# A minibinder for a Nitrospirota thioredoxin domain-containing protein

The target was a thioredoxin domain-containing protein from Nitrospirota, possibly a single domain of it.

Target sequence: MPGIVEDVRDENYKEFTDAPASIVAYGLATCEPCKTYDPILEEIAAKFPDVKVGKAKMHIPGRCREIKKSHTFETYPTTHFFANGTLLLTREGVMEPAELAALISDHLIK

Starting binder: LELLEEIREAIEKLSGEDKEEAQEIYREVKRYFNRKMEAAKNSGGGLDDDEDLEDLFKDDIELLEEILEAIKELEDDS

This is the structural model for those sequences.
């Protein structure tokens, strides 16, 4: 729950993003940068237990179908930052822990 | 390999939008695997062992199993 990276899919996407502060990283298992992003996401989840951190596996058939319809993804990984169900910020590519932490602090928990 | 064949067979049982999505993902994954396999053969002069190949593809095997499970769930929804 808090402090871990959760699996985000169609079933829980709305509930997950309706939280006061959440981030969702979208990725493919065939995407090499996405693999390097996983430990970074885990570090951030542990550092900010009040922020929900999730990962959407876009390569799994039928799991993220509605999510794919709701958004256009040019590249992976992509990170969405939500506050109370509102998409505040989109960042493409792998972010280092310091940059991701700064964005969370500046936008989600102040 | 054997998991890819199982995935292909499972896709054949799907229809409509479910089948089209799964086929697209299968093609991407198959292409990814073929590329990785070729790279390993070209650069892996010291990696002739079947066990070494399985270690190289360990995370990829988990990927294929997860995809196969998801396809079976789509099939069961009918």
């Amino acid at each position: 729950m808090p402090g871990i990276v959760e699996d985000v899919r169609d079933e829980n996407y709305k509930e997950f993003t309706d939280a006061p502060a959440s981030i969702v990283a979208y990725g493919l298992a065939t995407c090499e940068p996405c693999k390097t992003y996983d430990p970074i996401l885990e570090e951030i989840a542990a550092k900010f237990p009040d922020v929900k951190v999730g990962k959407a596996k876009m390569h799994i058939p039928g799991r993220c179908r509605e999510i794919k319809k709701s958004h256009t993804f040019e590249t992976y990984p992509t990170t969405h930052f939500f506050a109370n169900g509102t998409l505040l910020l989109t960042r493409e590519g792998v972010m280092e822990p310091a940059e991701l932490a700064a964005l969370i602090s500046d936008h989600l928990i102040k | 390999l054997e998991l890819l064949e199982e995935i292909r067979e499972a896709i054949e049982k799907l229809s409509g939008e479910d089948k089209e999505e799964a086929q697209e993902i299968y093609r991407e994954v198959k292409r990814y695997f073929n590329r990785k396999m070729e790279a390993a053969k070209n650069s892996g002069g010291g990696l002739d062992d079947d066990e070494d190949l399985e270690d190289l593809f360990k995370d990829d095997i988990e990927l294929l199993e997860e995809i196969l499970e998801a396809i079976k769930e789509l099939e069961d929804d009918s």

All structures and binding effects here were computed rather than measured, and only experiments could confirm them.

## The binder's second and third helices

The first trial, E17D/E21R/I25L/I67L, was expected to hurt binding relative to the starting design, which remained the current lead. On the binder's helix 2, the edits shortened an acid, reversed a charge and moved the branch point of an isoleucine, and the same isoleucine-to-leucine swap was made on helix 3. Neither design could be placed reliably on the target, so no contacts explained the decline.

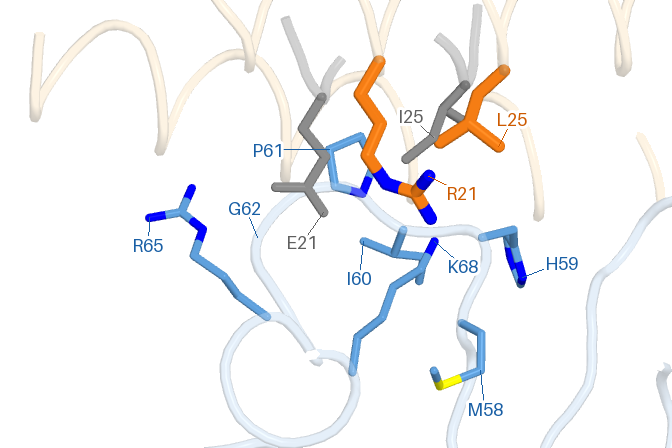
Binder edits E21R and I25L beside target residues Met58 to Gly62, Arg65 and Lys68, with old side chains in gray, new ones in orange and the target's residues in blue. Throughout, dashed lines are the polar contacts of just the one model drawn; the text counts only contacts that most of the models share.

V29E/Y32L/L63F/E73P was also expected to hurt and was dropped. It put a charge in place of a hydrophobic residue and removed an aromatic ring on helix 2, while adding a ring and a proline to helix 3. Proline lacks the backbone hydrogen that a helix needs, so it may have disturbed the fold. With the pose still uncertain, no single edit could be blamed.

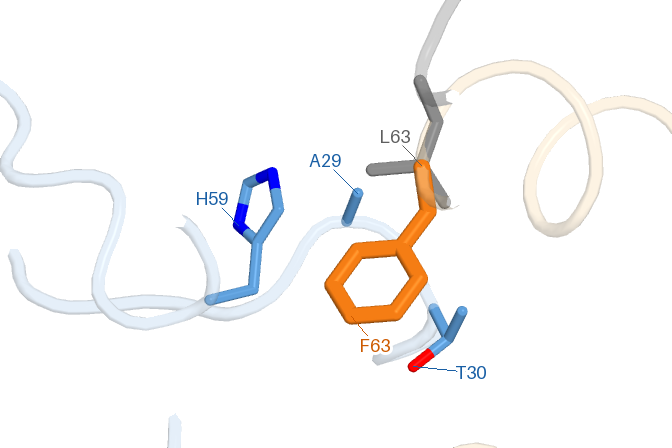
Binder edit L63F with target residues Ala29, Thr30 and His59.

D60H was expected to make little difference and was not kept. It exchanged an acid on helix 3 for a mostly neutral ring, but the binder had no dependable placement with either one. The trial therefore said little about what the position needed.

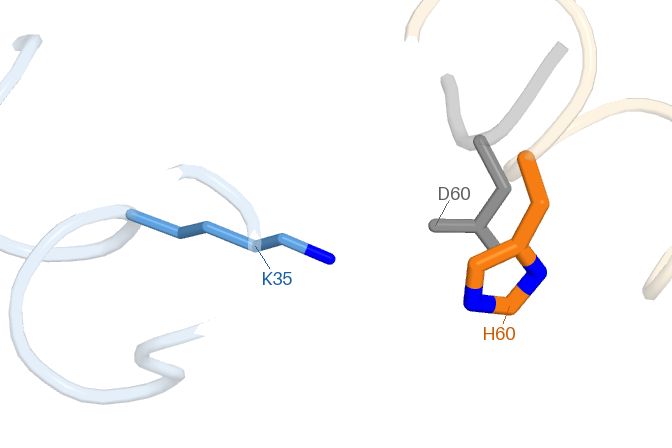
Binder edit D60H with the target's Lys35.

The next trial, E17P/I25R/I67V/A70S, was expected to weaken binding, and the starting design stayed in place. Helix 2 received a proline and traded an isoleucine for a long, charged arginine. On helix 3, another isoleucine shrank and an alanine gained a hydroxyl. Any of these could have affected the helices or their packing, and there was no trustworthy pose to tell them apart.

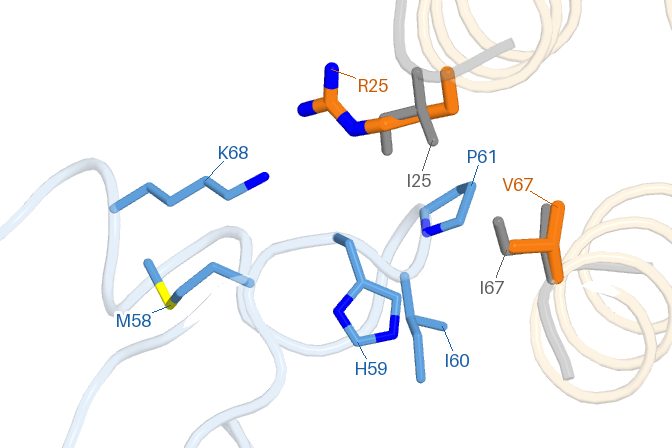
Binder edits I25R and I67V with target residues Met58 to Pro61 and Lys68.

With V29I, expected binding stayed about the same, and the edit was set aside. The new Ile29, a little larger than valine, grazed the target's loop residue Thr30 from helix 2. This glancing contact brought no evident advantage over the unplaced starting design.

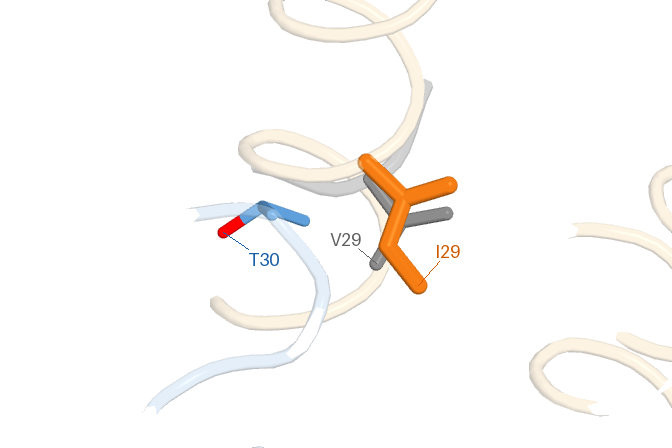
Binder edit V29I with the target's Thr30.

D52V was expected neither to help nor to hurt, and it was left out. Replacing this acid on helix 3 with a small hydrophobic side chain left the binder's position as uncertain as before.

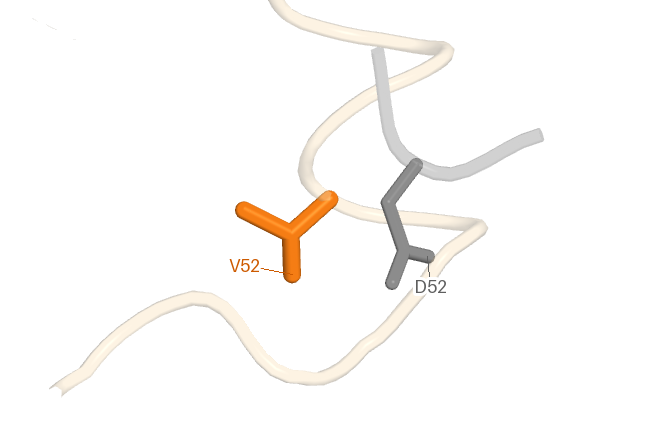
Binder edit D52V, with the old binder laid onto the new pose and no target residue near enough to draw.

E21D/K30Q likewise left expected binding roughly unchanged and was not adopted. Both edits lay on helix 2. The binder's Asp21 formed a salt bridge with the target's Arg65, while Gln30 made no lasting contact. An acid at position 21 could thus reach a positive charge on the target, although the variant did no better overall.

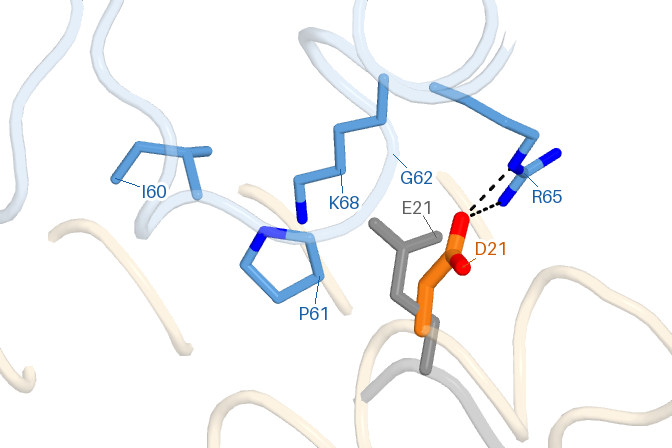
Binder edit E21D with target residues Ile60, Pro61, Gly62, Arg65 and Lys68.

## The face toward the target's loops, and the binder's ends

F33V/L63G/A70G/K72Y was expected to help, and it became the current lead. The binder now had a defined pose, although the new residues contributed little direct contact. On helix 3, Gly63 brushed the target's Ala29 and His59, and Gly70 brushed its Ile60 and Pro61. Neither Val33 on helix 2 nor Tyr72 on helix 3 engaged the target steadily.

Glycine usually destabilizes a helix, but having no side chain lets a neighboring surface come close. One reading was that the glycines made room for the target's loops. That would fit the poorer results of the variants carrying the larger Phe63 or Ser70, but none of these edits was tried alone.

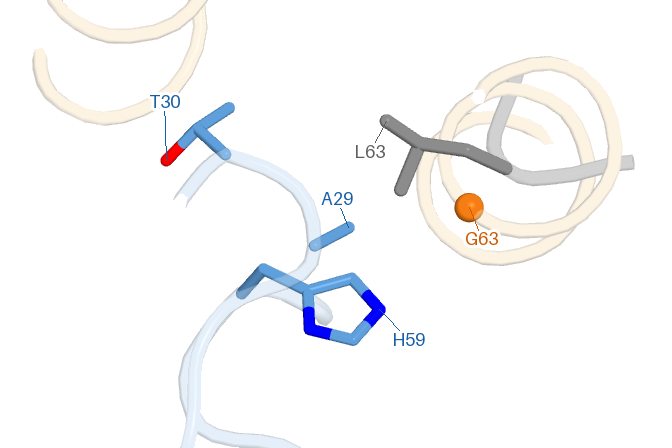
Binder edit L63G with target residues Ala29, Thr30 and His59.

Adding E2R/D77A was expected to help further, and both edits were carried into the current lead. Position 2 lay at the start of helix 1 and position 77 at the end of helix 3. Neither held a steady target contact before or after, so the interface did not explain the gain. The pair made a very acidic binder less negative, which may have eased repulsion within it.

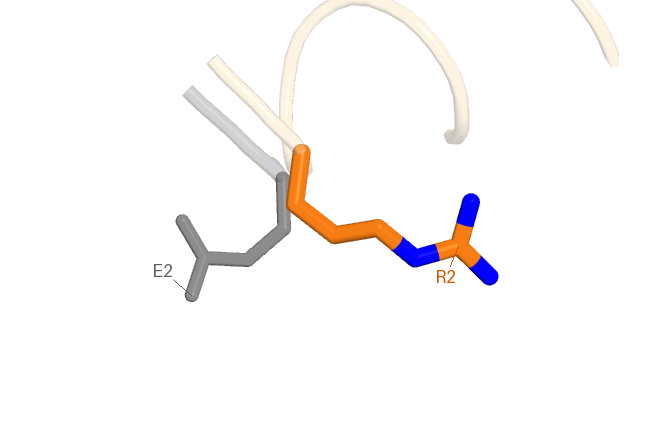
Binder edit E2R, with no target residue near enough to draw.

## The target's His59–Arg65 stretch and its charged surroundings

K36Q/I67V/E69A/L74K was expected to hurt badly and was discarded. In the current lead, Lys36 on helix 2 formed a salt bridge with the target's Glu32, despite also lying near the like charge of its Lys35. On helix 3, Ile67 packed against the target's His59 and Pro61, Glu69 paired with Arg63, and Leu74 rested on Pro61 and Gly62.

The variant had no reliable pose. Its edits removed the charges behind those salt bridges, trimmed Ile67 and put a charged residue where leucine had covered the loop. The combined loss of charge pairing and nonpolar cover was a plausible cause, though the shares could not be separated.

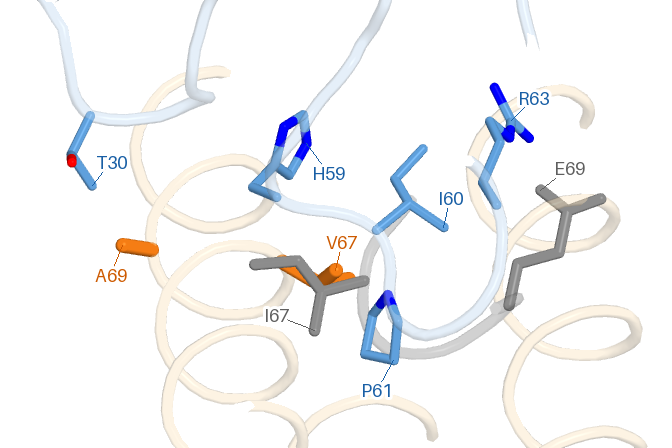
Binder edits I67V and E69A with target residues Thr30, His59, Ile60, Pro61 and Arg63.

A large loss was also expected from E21A/A22L/I25F/E28Q, all on helix 2, so the current lead was retained. The binder's Glu21 had packed on the target's Pro61, hydrogen-bonded to the backbone of Gly62 and formed salt bridges with Arg65 and Lys68. Ala21 kept none of this. Leu22 still met Pro61 as alanine had, but Phe25 touched only His59, where isoleucine had also covered Pro61.

Gln28 gave up a faint contact with the target's Thr30, against which the binder's Val29 now packed, and the binder's Leu74 came away from Gly62. The loss of Glu21's polar network was a likely contributor, and the bulkier residues at 22 and 25 may also have shifted the fit.

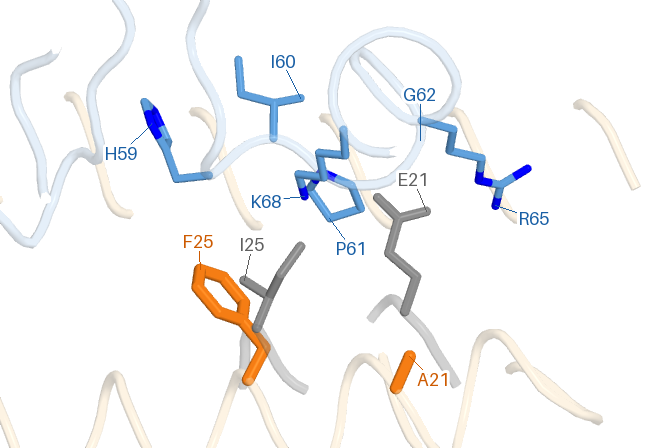
Binder edits E21A and I25F with target residues His59 to Gly62, Arg65 and Lys68.

The single edit E17Y was expected to help and was taken into the current lead. Glu17, on helix 2, had both packed against the target's Arg65 and formed a salt bridge with it. Tyr17 kept the packing without the charge. Nearby, the binder's Glu21 gained packing on Arg65 and lost its salt bridge to the target's Lys68.

An aromatic ring offers a broad surface for an arginine to lie against, and with Glu21 still paired to Arg65, another acid may have been worth less than that surface. The variants with the smaller Asp17 or Pro17 had fared poorly, though both carried other edits.

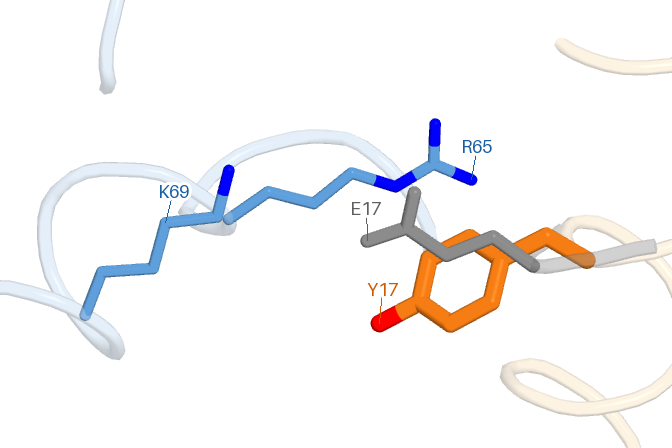
Binder edit E17Y with target residues Arg65 and Lys69.

E21K/D59K/I67Y/E73L was expected to be far weaker than the current lead and was not kept. No dependable pose remained. Lys21 put a positive charge where glutamate had paired with the target's Arg65, and Lys59 did the same where aspartate had lightly touched the target's Lys35. Tyr67 brought a large ring to the spot where isoleucine had fitted against His59 and Pro61, while Leu73 removed a salt bridge to the target's Arg63. Repulsion and crowding were both reasonable explanations.

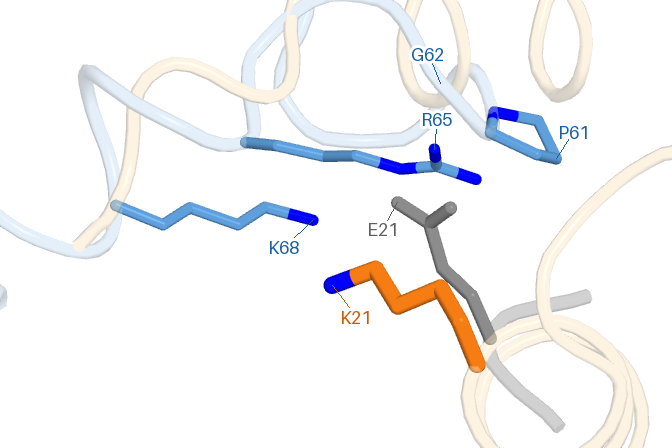
Binder edit E21K, with the variant laid onto the earlier design's pose, beside target residues Pro61, Gly62, Arg65 and Lys68.

For D60H/I67T, both on helix 3, the expected effect was again strongly harmful, and the pair was rejected. The binder's Asp60 had formed a salt bridge with the target's Lys35, although it also sat near the acidic Glu32. Histidine removed that negative charge, and threonine placed a smaller, polar side chain where Ile67 had packed on His59 and Pro61. The variant could not be placed with confidence. D60H alone had been neutral in the starting design, but that design had no settled interface to lose.

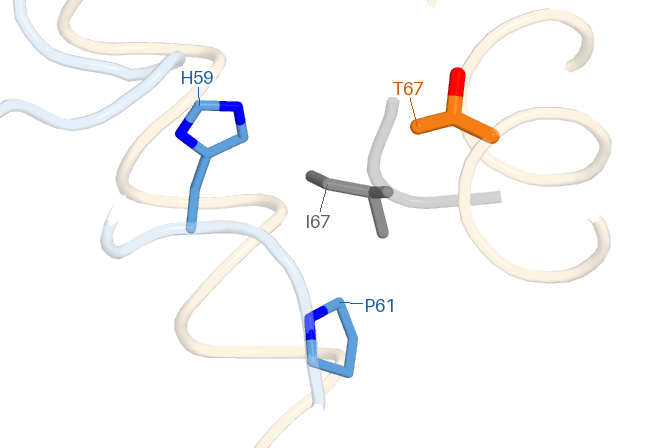
Binder edit I67T, with the variant laid onto the earlier design's pose, beside target residues His59 and Pro61.

A22F/E28N/I67L/E73W was expected to hurt severely, leaving the current lead unchanged. The binder's Ala22 and Ile67 had both packed on the target's Pro61, with Ile67 also meeting His59. Glu28 had only skimmed Thr30, and Glu73 had paired with Arg63. The variant lost its defined pose. Phenylalanine may have been too large for the space beside Pro61, and tryptophan could not replace a salt bridge. Leucine matched isoleucine in size but not in shape, and its own effect remained unknown.

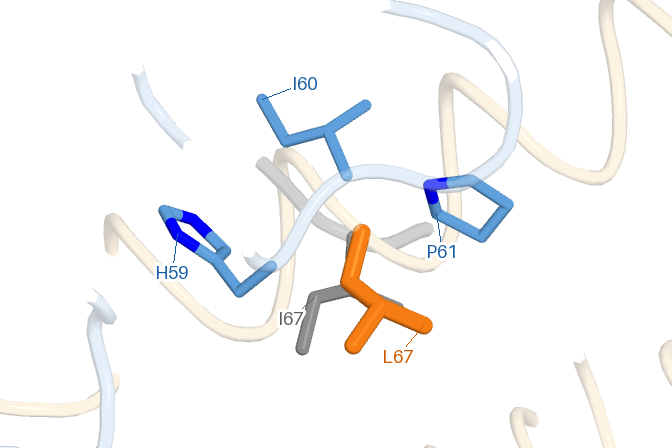
Binder edit I67L with target residues His59, Ile60 and Pro61.

## Individual side chains facing Arg65, Thr30 and Lys35

On its own, E21W was expected to hurt greatly, and Glu21 stayed. The tryptophan packed against the target's Met58, Cys64, Arg65 and Lys68, but gave up glutamate's contact with Pro61, its hydrogen bond to the Gly62 backbone and its salt bridge with Arg65. Elsewhere, the binder's Tyr17 gained the target's Lys69 and Ile71 gained Pro61, while Ile25 lost Pro61 and Glu66 lost its packing on Lys57.

The new packing apparently could not make up for the lost polar bonds and the shifted fit. This agreed with the poor results of the variants carrying Arg21, Ala21 or Lys21, and with the neutral result when aspartate preserved the charge.

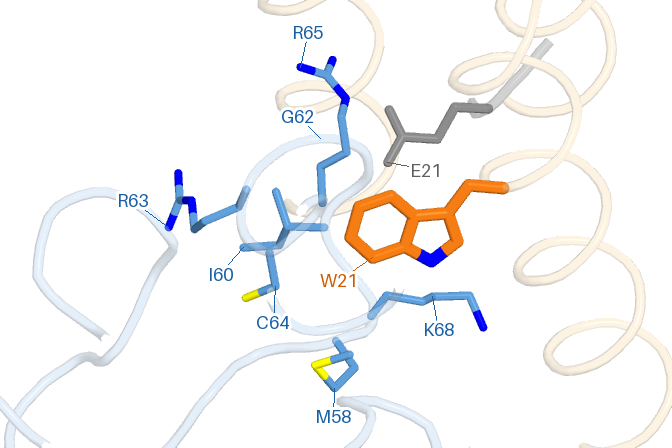
Binder edit E21W with target residues Met58, Ile60, Gly62 to Arg65 and Lys68.

V29I, now made in the current lead, was expected to hurt substantially and was dropped. Like valine, isoleucine only grazed the target's Thr30. Further along helix 2, however, the binder's Ala22 lost its packing on Pro61 and Ile25 lost His59. The extra bulk may have nudged the helix away from the target's loop. The same edit had been neutral in the starting design, where there was presumably no close fit to disturb.

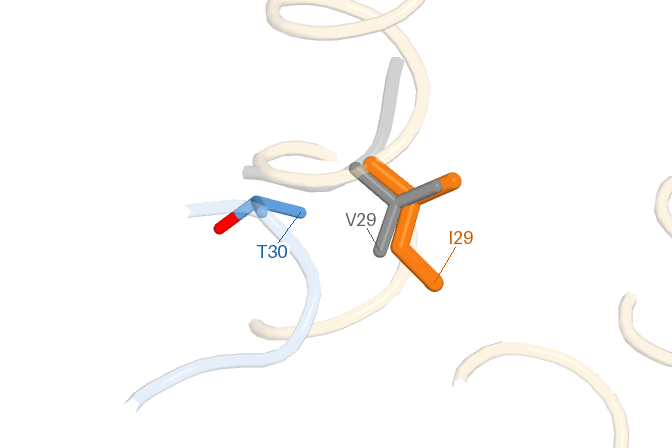
Binder edit V29I with the target's Thr30.

D60Y carried a heavy expected cost and was not adopted. Tyrosine ended the like-charge encounter between the binder's Asp60 and the target's Glu32, but it also removed the salt bridge to Lys35, and the pose became unreliable. Together with D60H/I67T, this suggested that the docked binder needed either the charge or the small size of aspartate here.

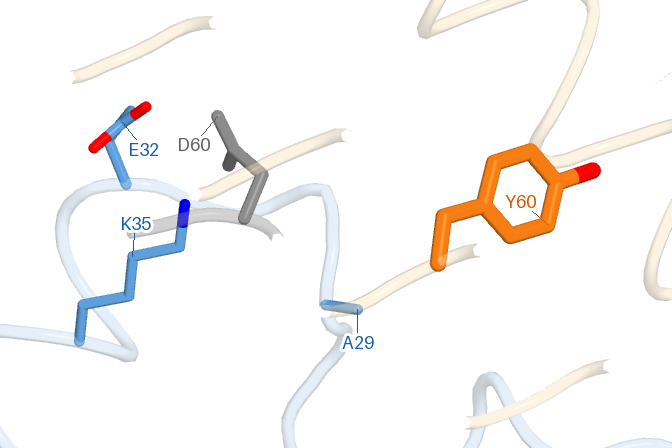
Binder edit D60Y, with the variant laid onto the earlier design's pose, beside target residues Ala29, Glu32 and Lys35.

## The assembled interface

The best design overall combined E2R/E17Y/F33V/L63G/A70G/K72Y/D77A. It was predicted to bind far better than the starting design, with a confidently modelled interface.

Final binder: LRLLEEIREAIEKLSGYDKEEAQEIYREVKRYVNRKMEAAKNSGGGLDDDEDLEDLFKDDIEGLEEILEGIYELEDAS

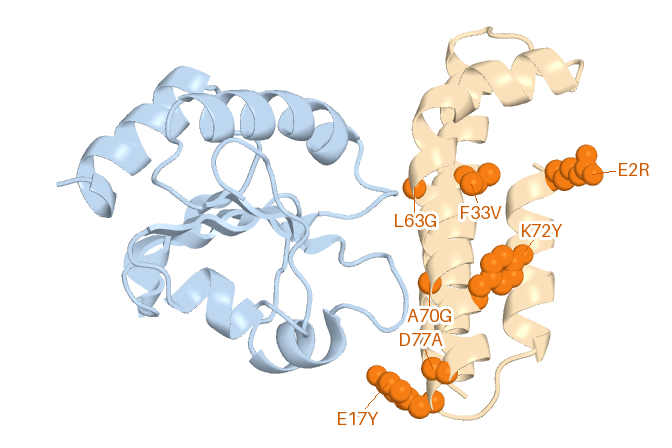
The whole final complex, with the target in pale blue, the binder in pale orange and the side chains that differ from the start as orange spheres.

## What this target wants from a binder

The predictions favored close, mostly nonpolar cover for the target's His59–Gly62 loop, supplied by the binder's Ala22, Ile25, Ile67 and Leu74. Glycines at binder positions 63 and 70 and a valine at 29 appeared to leave room for that approach, although the glycines were only tested within a group. Every variant that changed Ile67 fared worse, always alongside other edits.

Around the loop, the predictions favored acids facing the target's positive charges. Binder Glu21 had the strongest support, pairing with Arg65 and bonding to the Gly62 backbone, with Asp18 adding a salt bridge to Arg65 and the ring of Tyr17 packing against it. Binder Asp60 paired with the target's Lys35 and Glu73 with Arg63, while Glu66 paired with Lys57, packed on Ile60 and hydrogen-bonded to His59. The target's acidic Glu32 was met by the binder's Lys36 and by Tyr32, which also packed on Thr30 and hydrogen-bonded to Lys35.

The predictions argued most directly against replacing the acids at binder positions 21 and 60 with large aromatic rings, and against even slight extra bulk at 29. Grouped edits also counselled against positive charges facing the target's Arg65, and against crowding or polar substitutions around its Pro61.